Q: The target is a calcium-binding protein from Hyphomicrobiales.

Target sequence: MALPSTGPVLTGVKYFGTNGADTITGTAGGDLIDGQLGNDLINGNGGADKLYGGAGNDRLSGGAGNDLLQGGKGVDALYGGAGNDTFAFSKADFDVSLGAKPQDFVWDFEGAGVAGGDFLRFSGFGADSTLTKVTTDSVVNALAKYNPGLDYYTLKDSNDGASYTIAIKTGGVALSDSFDYHFYDTGALLV

Starting minibinder: ENLKGMYQEPKVEMELDGKKYILKARIEYDENGKVSKIDLYHPKLKDKKIFKKLYKMLKDYLESQ

The two are predicted to dock like this:
Amino acid sequence: MALPSTGPVLTGVKYFGTNGADTITGTAGGDLIDGQLGNDLINGNGGADKLYGGAGNDRLSGGAGNDLLQGGKGVDALYGGAGNDTFAFSKADFDVSLGAKPQDFVWDFEGAGVAGGDFLRFSGFGADSTLTKVTTDSVVNALAKYNPGLDYYTLKDSNDGASYTIAIKTGGVALSDSFDYHFYDTGALLV
Amino acid sequence: ENLKGMYQEPKVEMELDGKKYILKARIEYDENGKVSKIDLYHPKLKDKKIFKKLYKMLKDYLESQ
């Protein structure tokens, strides 16, 4: 005899954090999770998830599936996990007071240099913006020795000339502007 | 897991008397991580007795977790 379900089944869950530090764990299905304020720990688990850290220094783990991770304001640690993940960054979330310190860390970028794999999406930056590996700073080069495959990149906004630093661990494979990242200007239209 | 002051907005499937109901809920948690408020929504369900039973089923489930 096939029995019906005896209890509620919750799917398509949207989770919203508080203004304090939260730990939020999604389901095996596609989830939308917004940490809000505070230093949050967010795990999407399985499914195609959309994870937003909000403000604060957040840790986002996509898990399995093709996930969208946006750290938001603050210094965030982003882990895509398995699947083809998108790491999204908005110009408005970057903190000029950090100077050359990393805005965010992408700890497991997969598929660098080839079609497919993970992707970096930069919104609110001019179309001629650049992402350039830092090779000339002796402090950065010294720190990179303790994390093989972690590289530091200067992101330069073509709209206003501002520069920011992002740390990305690719395992030593160079990022390709053909496959791995793109800059989207809020006023630019696709041709 | 720290759910203090948090909320969820799931889609909820429940079965009552052999019929399946698909609803939306908003579930709020207090400072101790316990469910403090449940809002349950269905666009077409008008039977208040059925709605009350579904609400209690969801509430009992959440409090047992």
């Amino acid at each position: 005899m096939a029995l019906p379900s005896t209890g509620p089944v919750l799917t398509g869950v949207k989770y919203f954090g508080t203004n304090g530090a939260d730990t939020i764990t999604g389901t095996a299905g596609g989830d939308l999770i917004d940490g809000q304020l505070g230093n949050d720990l967010i795990n999407g688990n399985g499914g195609a998830d959309k994870l937003y850290g909000g403000a604060g220094n957040d840790r986002l783990s996509g898990g399995a599936g093709n996930d969208l991770l946006q750290g938001g304001k603050g210094v965030d640690a982003l882990y895509g996990g398995a699947g083809n993940d998108t790491f999204a960054f908005s110009k408005a979330d970057f903190d000029v007071s950090l100077g050359a310190k990393p805005q965010d860390f992408v700890w497991d970028f997969e598929g660098a240099g080839v079609a497919g794999g993970d992707f970096l999406r930069f919104s609110g930056f001019g179309a001629d913006s650049t992402l350039t590996k830092v090779t000339t700073d002796s402090v950065v080069n010294a720190l990179a020795k303790y994390n093989p495959g972690l590289d530091y990149y200067t992101l330069k906004d073509s709209n206003d000339g501002a520069s920011y630093t992002i740390a990305i661990k690719t395992g030593g494979v160079a990022l390709s502007d053909s496959f791995d990242y793109h800059f989207y200007d809020t006023g630019a239209l696709l041709v | 897991e720290n759910l203090k002051g948090m909320y969820q907005e799931p889609k909820v499937e429940m079965e009552l008397d052999g019929k399946k109901y698909i609803l939306k809920a908003r579930i709020e948690y207090d400072e101790n991580g316990k469910v403090s408020k449940i809002d349950l929504y269905h666009p077409k369900l008008k039977d208040k007795k059925i709605f009350k039973k579904l609400y209690k089923m969801l509430k009992d489930y959440l409090e047992s977790q």

All structures and binding effects here come from computation, not measurement.

What happens to binding when the binder carries lysine 11 to glutamate, glutamate 13 to glutamine and leucine 58 to tyrosine?

A: It probably deteriorates, so the starting design remains the reference. There, binder strand residues Lys11 and Glu13 form backbone hydrogen bonds with target Thr11 and Val9, while Leu58, on the binder's helix, rests against target Pro8. The variant cannot be placed reliably, and no single replacement can be blamed.

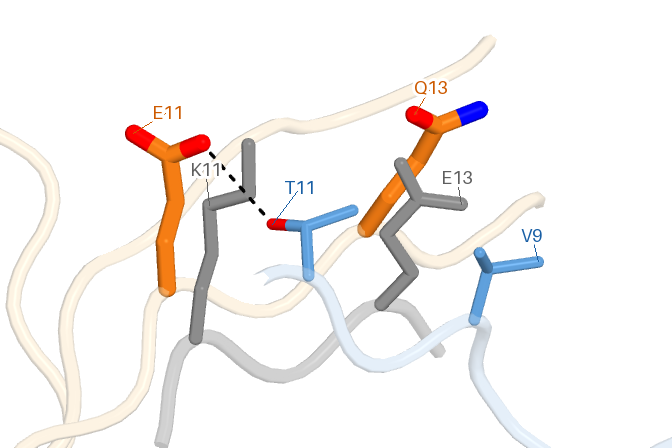
Lysine 11 to glutamate and glutamate 13 to glutamine, with old side chains gray, new ones orange, and target Val9 and Thr11 blue. The close-ups each come from a single predicted structure, whose polar contacts are dashed; some don't hold up in repeat predictions, and the text doesn't count them.

Q: Assume asparagine 2 to threonine, lysine 4 to glutamine and glutamate 15 to threonine are introduced. Is binding predicted to drop?

A: Yes, it is predicted to drop. In the binder's loop, Asn2 only grazes target Ala21 and Thr23, and Lys4 grazes target Thr18 and Asp22. Binder Glu15, on the strand, makes no lasting contact. Such faint contacts don't explain why the variant lacks a clear binding position.

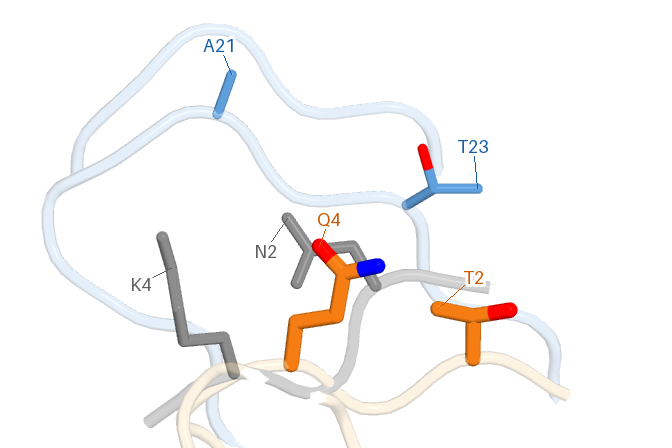
Lysine 4 to glutamine and asparagine 2 to threonine, with target Ala21 and Thr23.

Q: Is combining glutamate 1 to glutamine, tyrosine 7 to arginine and glutamate 13 to threonine bad news for binding?

A: No, it's predicted to be good news, and this becomes the reference. Binder loop residue Glu1 hydrogen-bonds to target Thr25; Gln1 bonds to that residue's backbone and also leans against it. On the strand, Arg7 keeps tyrosine's backbone bond and packing with target Phe16, and Thr13 keeps the backbone bond to target Val9. This step alone cannot assign the credit.

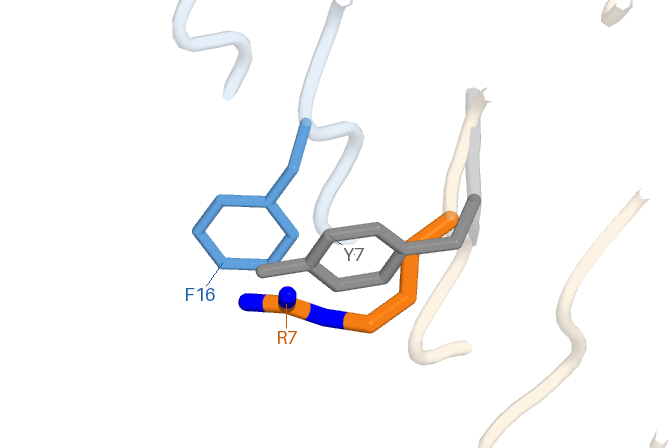
Tyrosine 7 to arginine, with target Phe16.

Q: Is arginine 7 to aspartate a gain, a loss or neutral for binding?

A: A large predicted loss. Binder Arg7 lies against target Phe16 and bonds to its backbone, whereas the aspartate variant finds no convincing fit. A short, negative side chain is probably a poor partner for that aromatic ring.

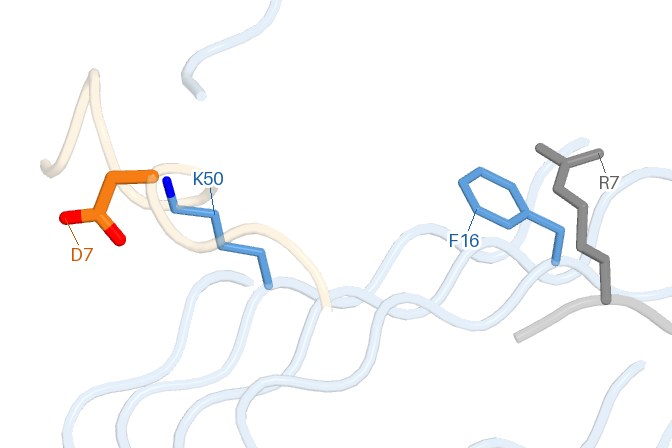
Arginine 7 to aspartate, overlaid on the reference pose, with target Phe16 and Lys50.

Q: What happens with glutamine 1 to leucine, glutamate 9 to valine and methionine 14 to tryptophan?

A: Binding probably deteriorates sharply. In the reference, Gln1 bonds to target Thr25. Along the binder's strand, Glu9 pairs with the backbone of target Lys14 and touches target Phe16, while Met14 meets target Pro8. The variant has no dependable placement. Lost polar groups or tryptophan's bulk could be responsible, but the effects cannot be separated.

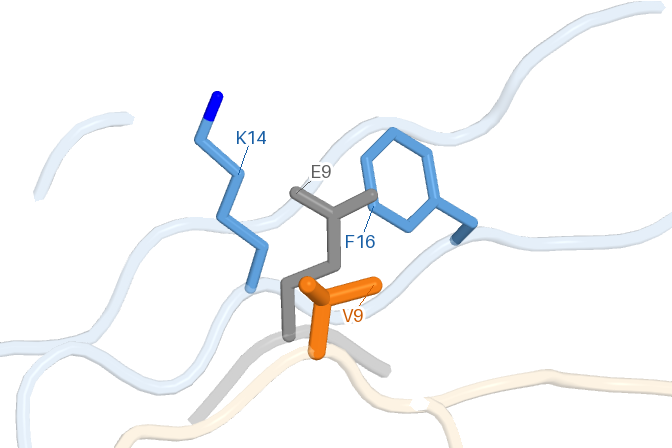
Glutamate 9 to valine, with target Lys14 and Phe16.

Q: Assume lysine 11 to arginine is introduced. Is binding predicted to drop?

A: No, it's predicted to stay about level, so the reference keeps lysine. Both residues make the same backbone bond to target Thr11, and both are long and positive, which may be why little changes.

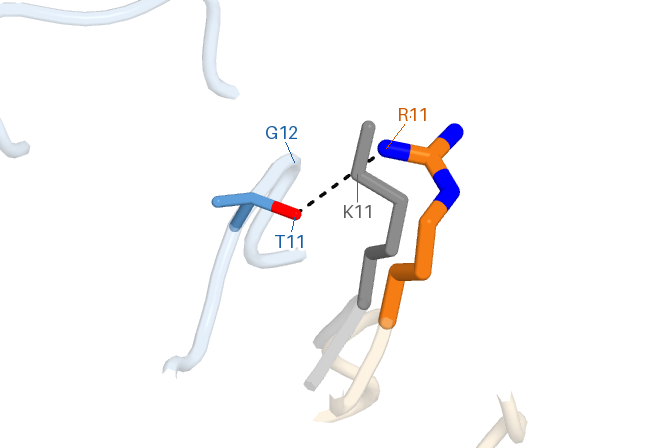
Lysine 11 to arginine, with target Thr11 and Gly12.

Q: Is glutamate 9 to leucine bad news for binding?

A: Yes, it's predicted to be very bad news. Binder Glu9 pairs with target Lys14 and lies against target Phe16, but with leucine no trustworthy complex emerges. Glutamate's charge may matter, perhaps by attracting that lysine, although the modelled bond joins only their backbones.

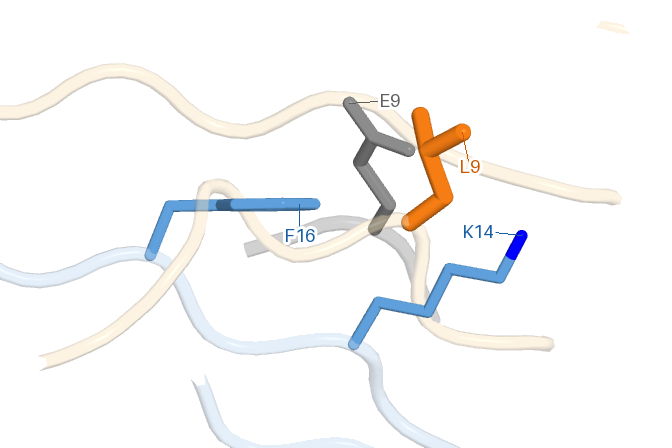
Glutamate 9 to leucine, overlaid on the reference pose, with target Lys14 and Phe16.

Q: How would you label leucine 58 to tyrosine alone: gain, loss or neutral?

A: A predicted loss. Leu58 brings the binder's helix against target Pro8, and with tyrosine the binding position becomes uncertain. The larger, rigid ring may not fit where binder Met14 and Tyr61 also meet that proline.

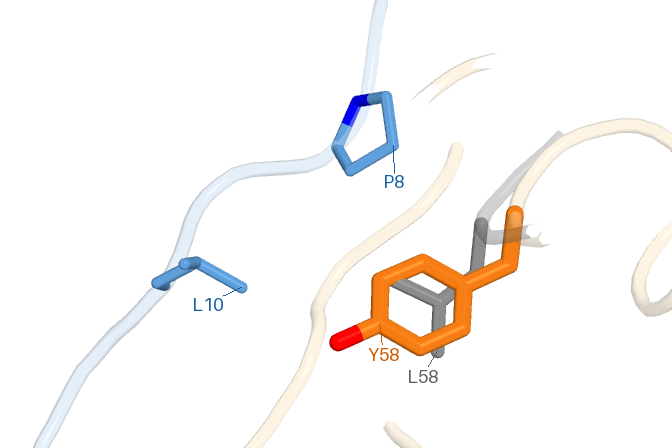
Leucine 58 to tyrosine, with target Pro8 and Leu10.

Q: What happens when the binder carries lysine 11 to aspartate?

A: Binding probably improves, and Asp11 joins the reference. The backbone bond to target Thr11 is unchanged, so the contacts don't explain the gain. Negative charge may suit this spot; glutamate here appears in a losing variant, but that one also carries the unfavorable Tyr58.

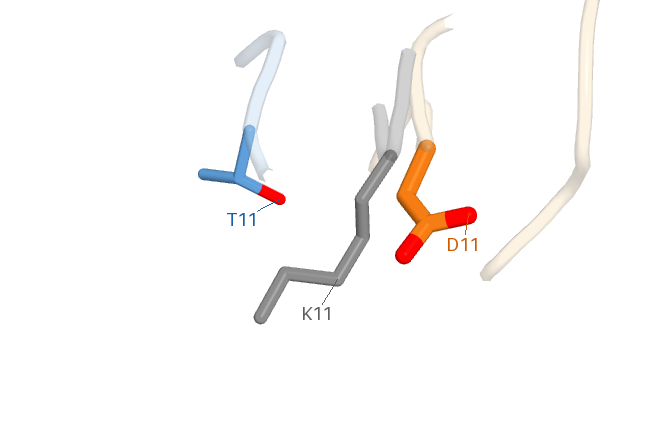
Lysine 11 to aspartate, with target Thr11.

Q: Suppose this step introduces glutamine 8 to aspartate. Is binding predicted to drop?

A: Yes, it's predicted to drop steeply. On the binder's strand, Gln8 lies against target Val13 and Tyr15. Asp8 keeps the tyrosine contact and adds a hydrogen bond to the backbone of target Lys14, but loses the valine. The new bond apparently cannot repay the cost of reduced packing and a charge beside nonpolar surface.

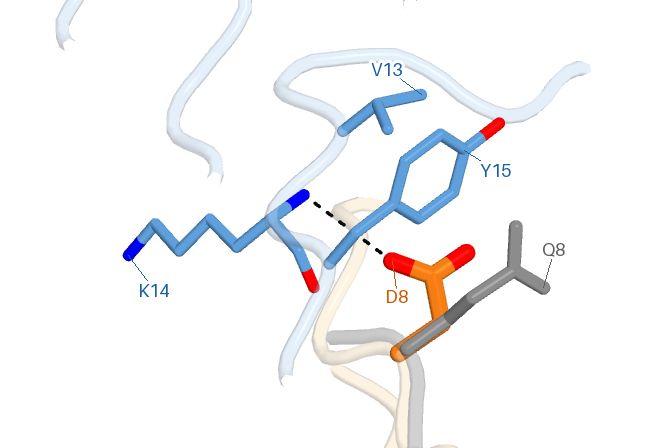
Glutamine 8 to aspartate, with target Val13, Lys14 and Tyr15.

Q: Is arginine 7 to serine bad news for binding?

A: Yes, it's expected to be bad news. Binder Ser7 retains the backbone bond to target Phe16 but loses arginine's packing against it. Serine is probably too short to cover the ring.

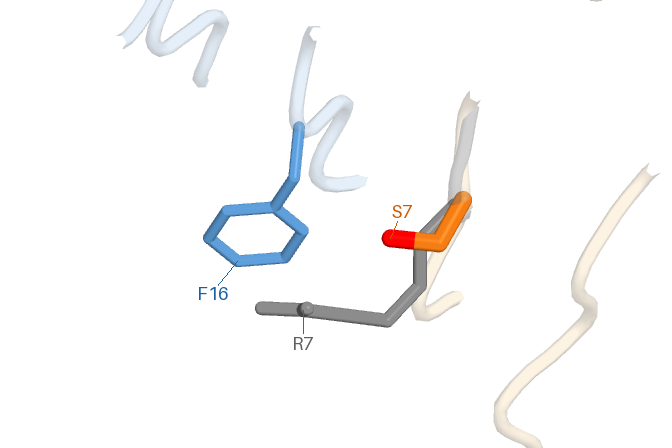
Arginine 7 to serine, with target Phe16.

Q: Do glutamate 9 to asparagine, aspartate 11 to asparagine and tyrosine 55 to phenylalanine together count as gain, loss or neutral?

A: A large computed loss. Binder Glu9 and Asp11 pair with target Lys14 and Thr11, while Tyr55, on the binder's helix, has no consistent target contact. The variant has no well-defined docking position. Removing two negative charges from the strand may hurt, though no replacement is isolated.

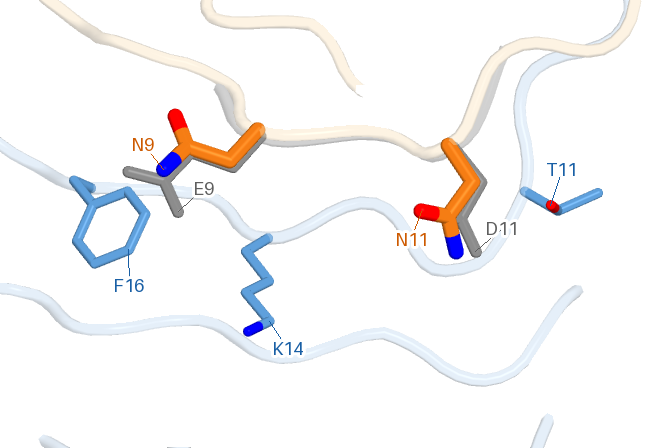
Glutamate 9 to asparagine and aspartate 11 to asparagine, with target Thr11, Lys14 and Phe16.

Q: What happens to binding with arginine 7 to tyrosine?

A: It probably deteriorates, so Arg7 stays. This reversal suggests arginine contributes to the earlier combined gain. Both residues touch target Phe16 and bond to its backbone, so the contacts don't distinguish them. Attraction between arginine's positive charge and the aromatic ring is one possible reason.

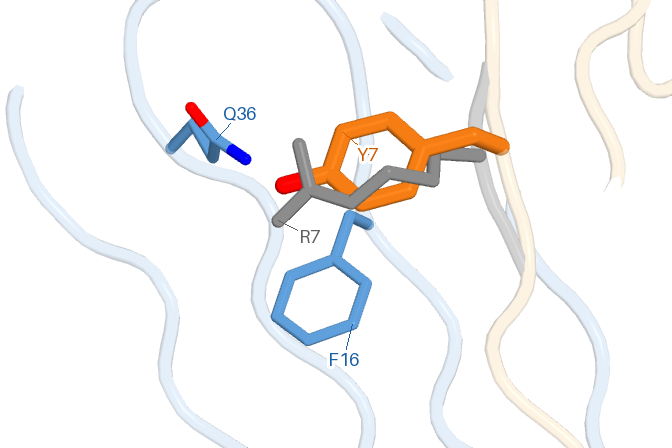
Arginine 7 to tyrosine, with target Phe16 and Gln36.

Q: Assume glutamate 9 to isoleucine is introduced. Is binding predicted to drop?

A: Yes, it's predicted to drop. Binder Ile9 preserves both the backbone bond to target Lys14 and the contact with target Phe16, which again hints that glutamate's charge matters. Isoleucine's preference for strands may explain why it costs less than leucine.

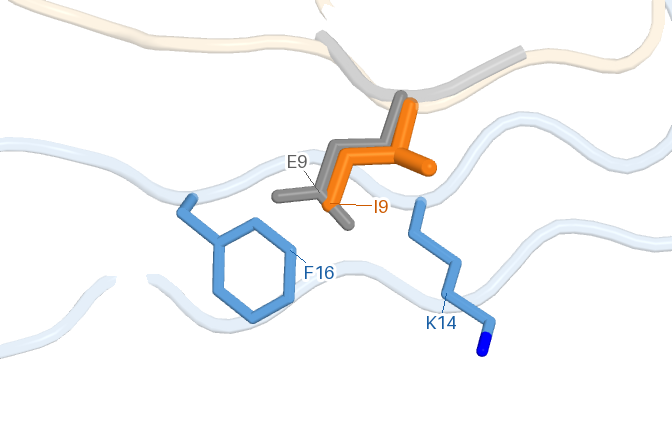
Glutamate 9 to isoleucine, with target Lys14 and Phe16.

Q: Is glutamine 8 to isoleucine bad news for binding?

A: No, it's predicted to be very good news, and this becomes the reference. Binder Ile8 touches target Val13 and Tyr15, as glutamine does. Its branched, nonpolar side chain probably matches that hydrophobic patch better and steadies the strand, consistent with aspartate faring so poorly here.

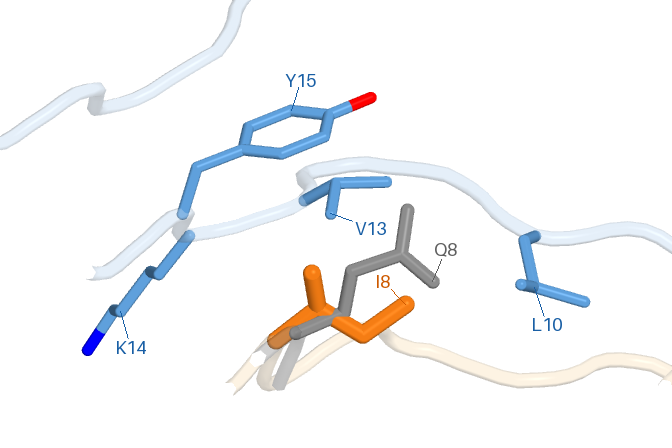
Glutamine 8 to isoleucine, with target Leu10, Val13, Lys14 and Tyr15.

Q: Which design ranks highest overall?

A: The one carrying glutamate 1 to glutamine, tyrosine 7 to arginine, glutamine 8 to isoleucine, lysine 11 to aspartate and glutamate 13 to threonine. It is predicted to bind far better than the starting design, with a confidently modelled interface.

Its sequence: QNLKGMRIEPDVTMELDGKKYILKARIEYDENGKVSKIDLYHPKLKDKKIFKKLYKMLKDYLESQ

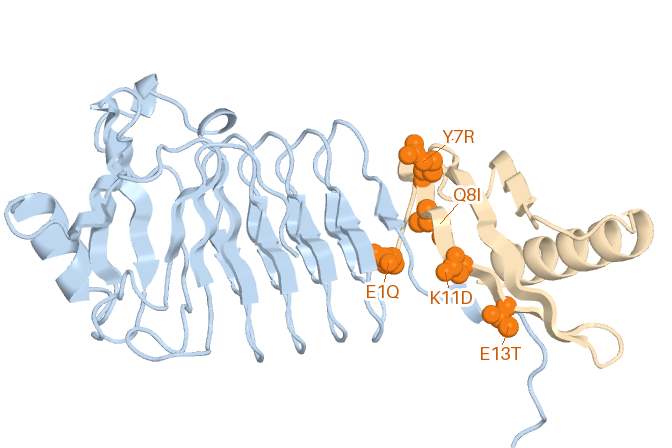
The whole final complex, with the target pale blue, the binder pale orange and side chains that differ from the start as orange spheres.

Q: What does this target want from a binder?

A: The predictions favor a strand whose positions 7, 9, 11 and 13 pair, backbone to backbone, with target Phe16, Lys14, Thr11 and Val9. Nonpolar contacts surround that pairing. Binder Met6 meets target Gly17, Asp22 and Ile24; binder Pro10 and Val12 cover target Leu10; and binder Met14, Leu58 and Tyr61 gather around target Pro8.

Among the binder side chains compared, they favor hydrophobic isoleucine at 8, long, positive arginine at 7, and negative glutamate at 9 and aspartate at 11. Binder Gln1 and Thr13 are carried along without separate evidence of benefit. The predictions argue against aspartate at 7 or 8, serine or tyrosine at 7, nonpolar replacements at 9, and tyrosine at 58.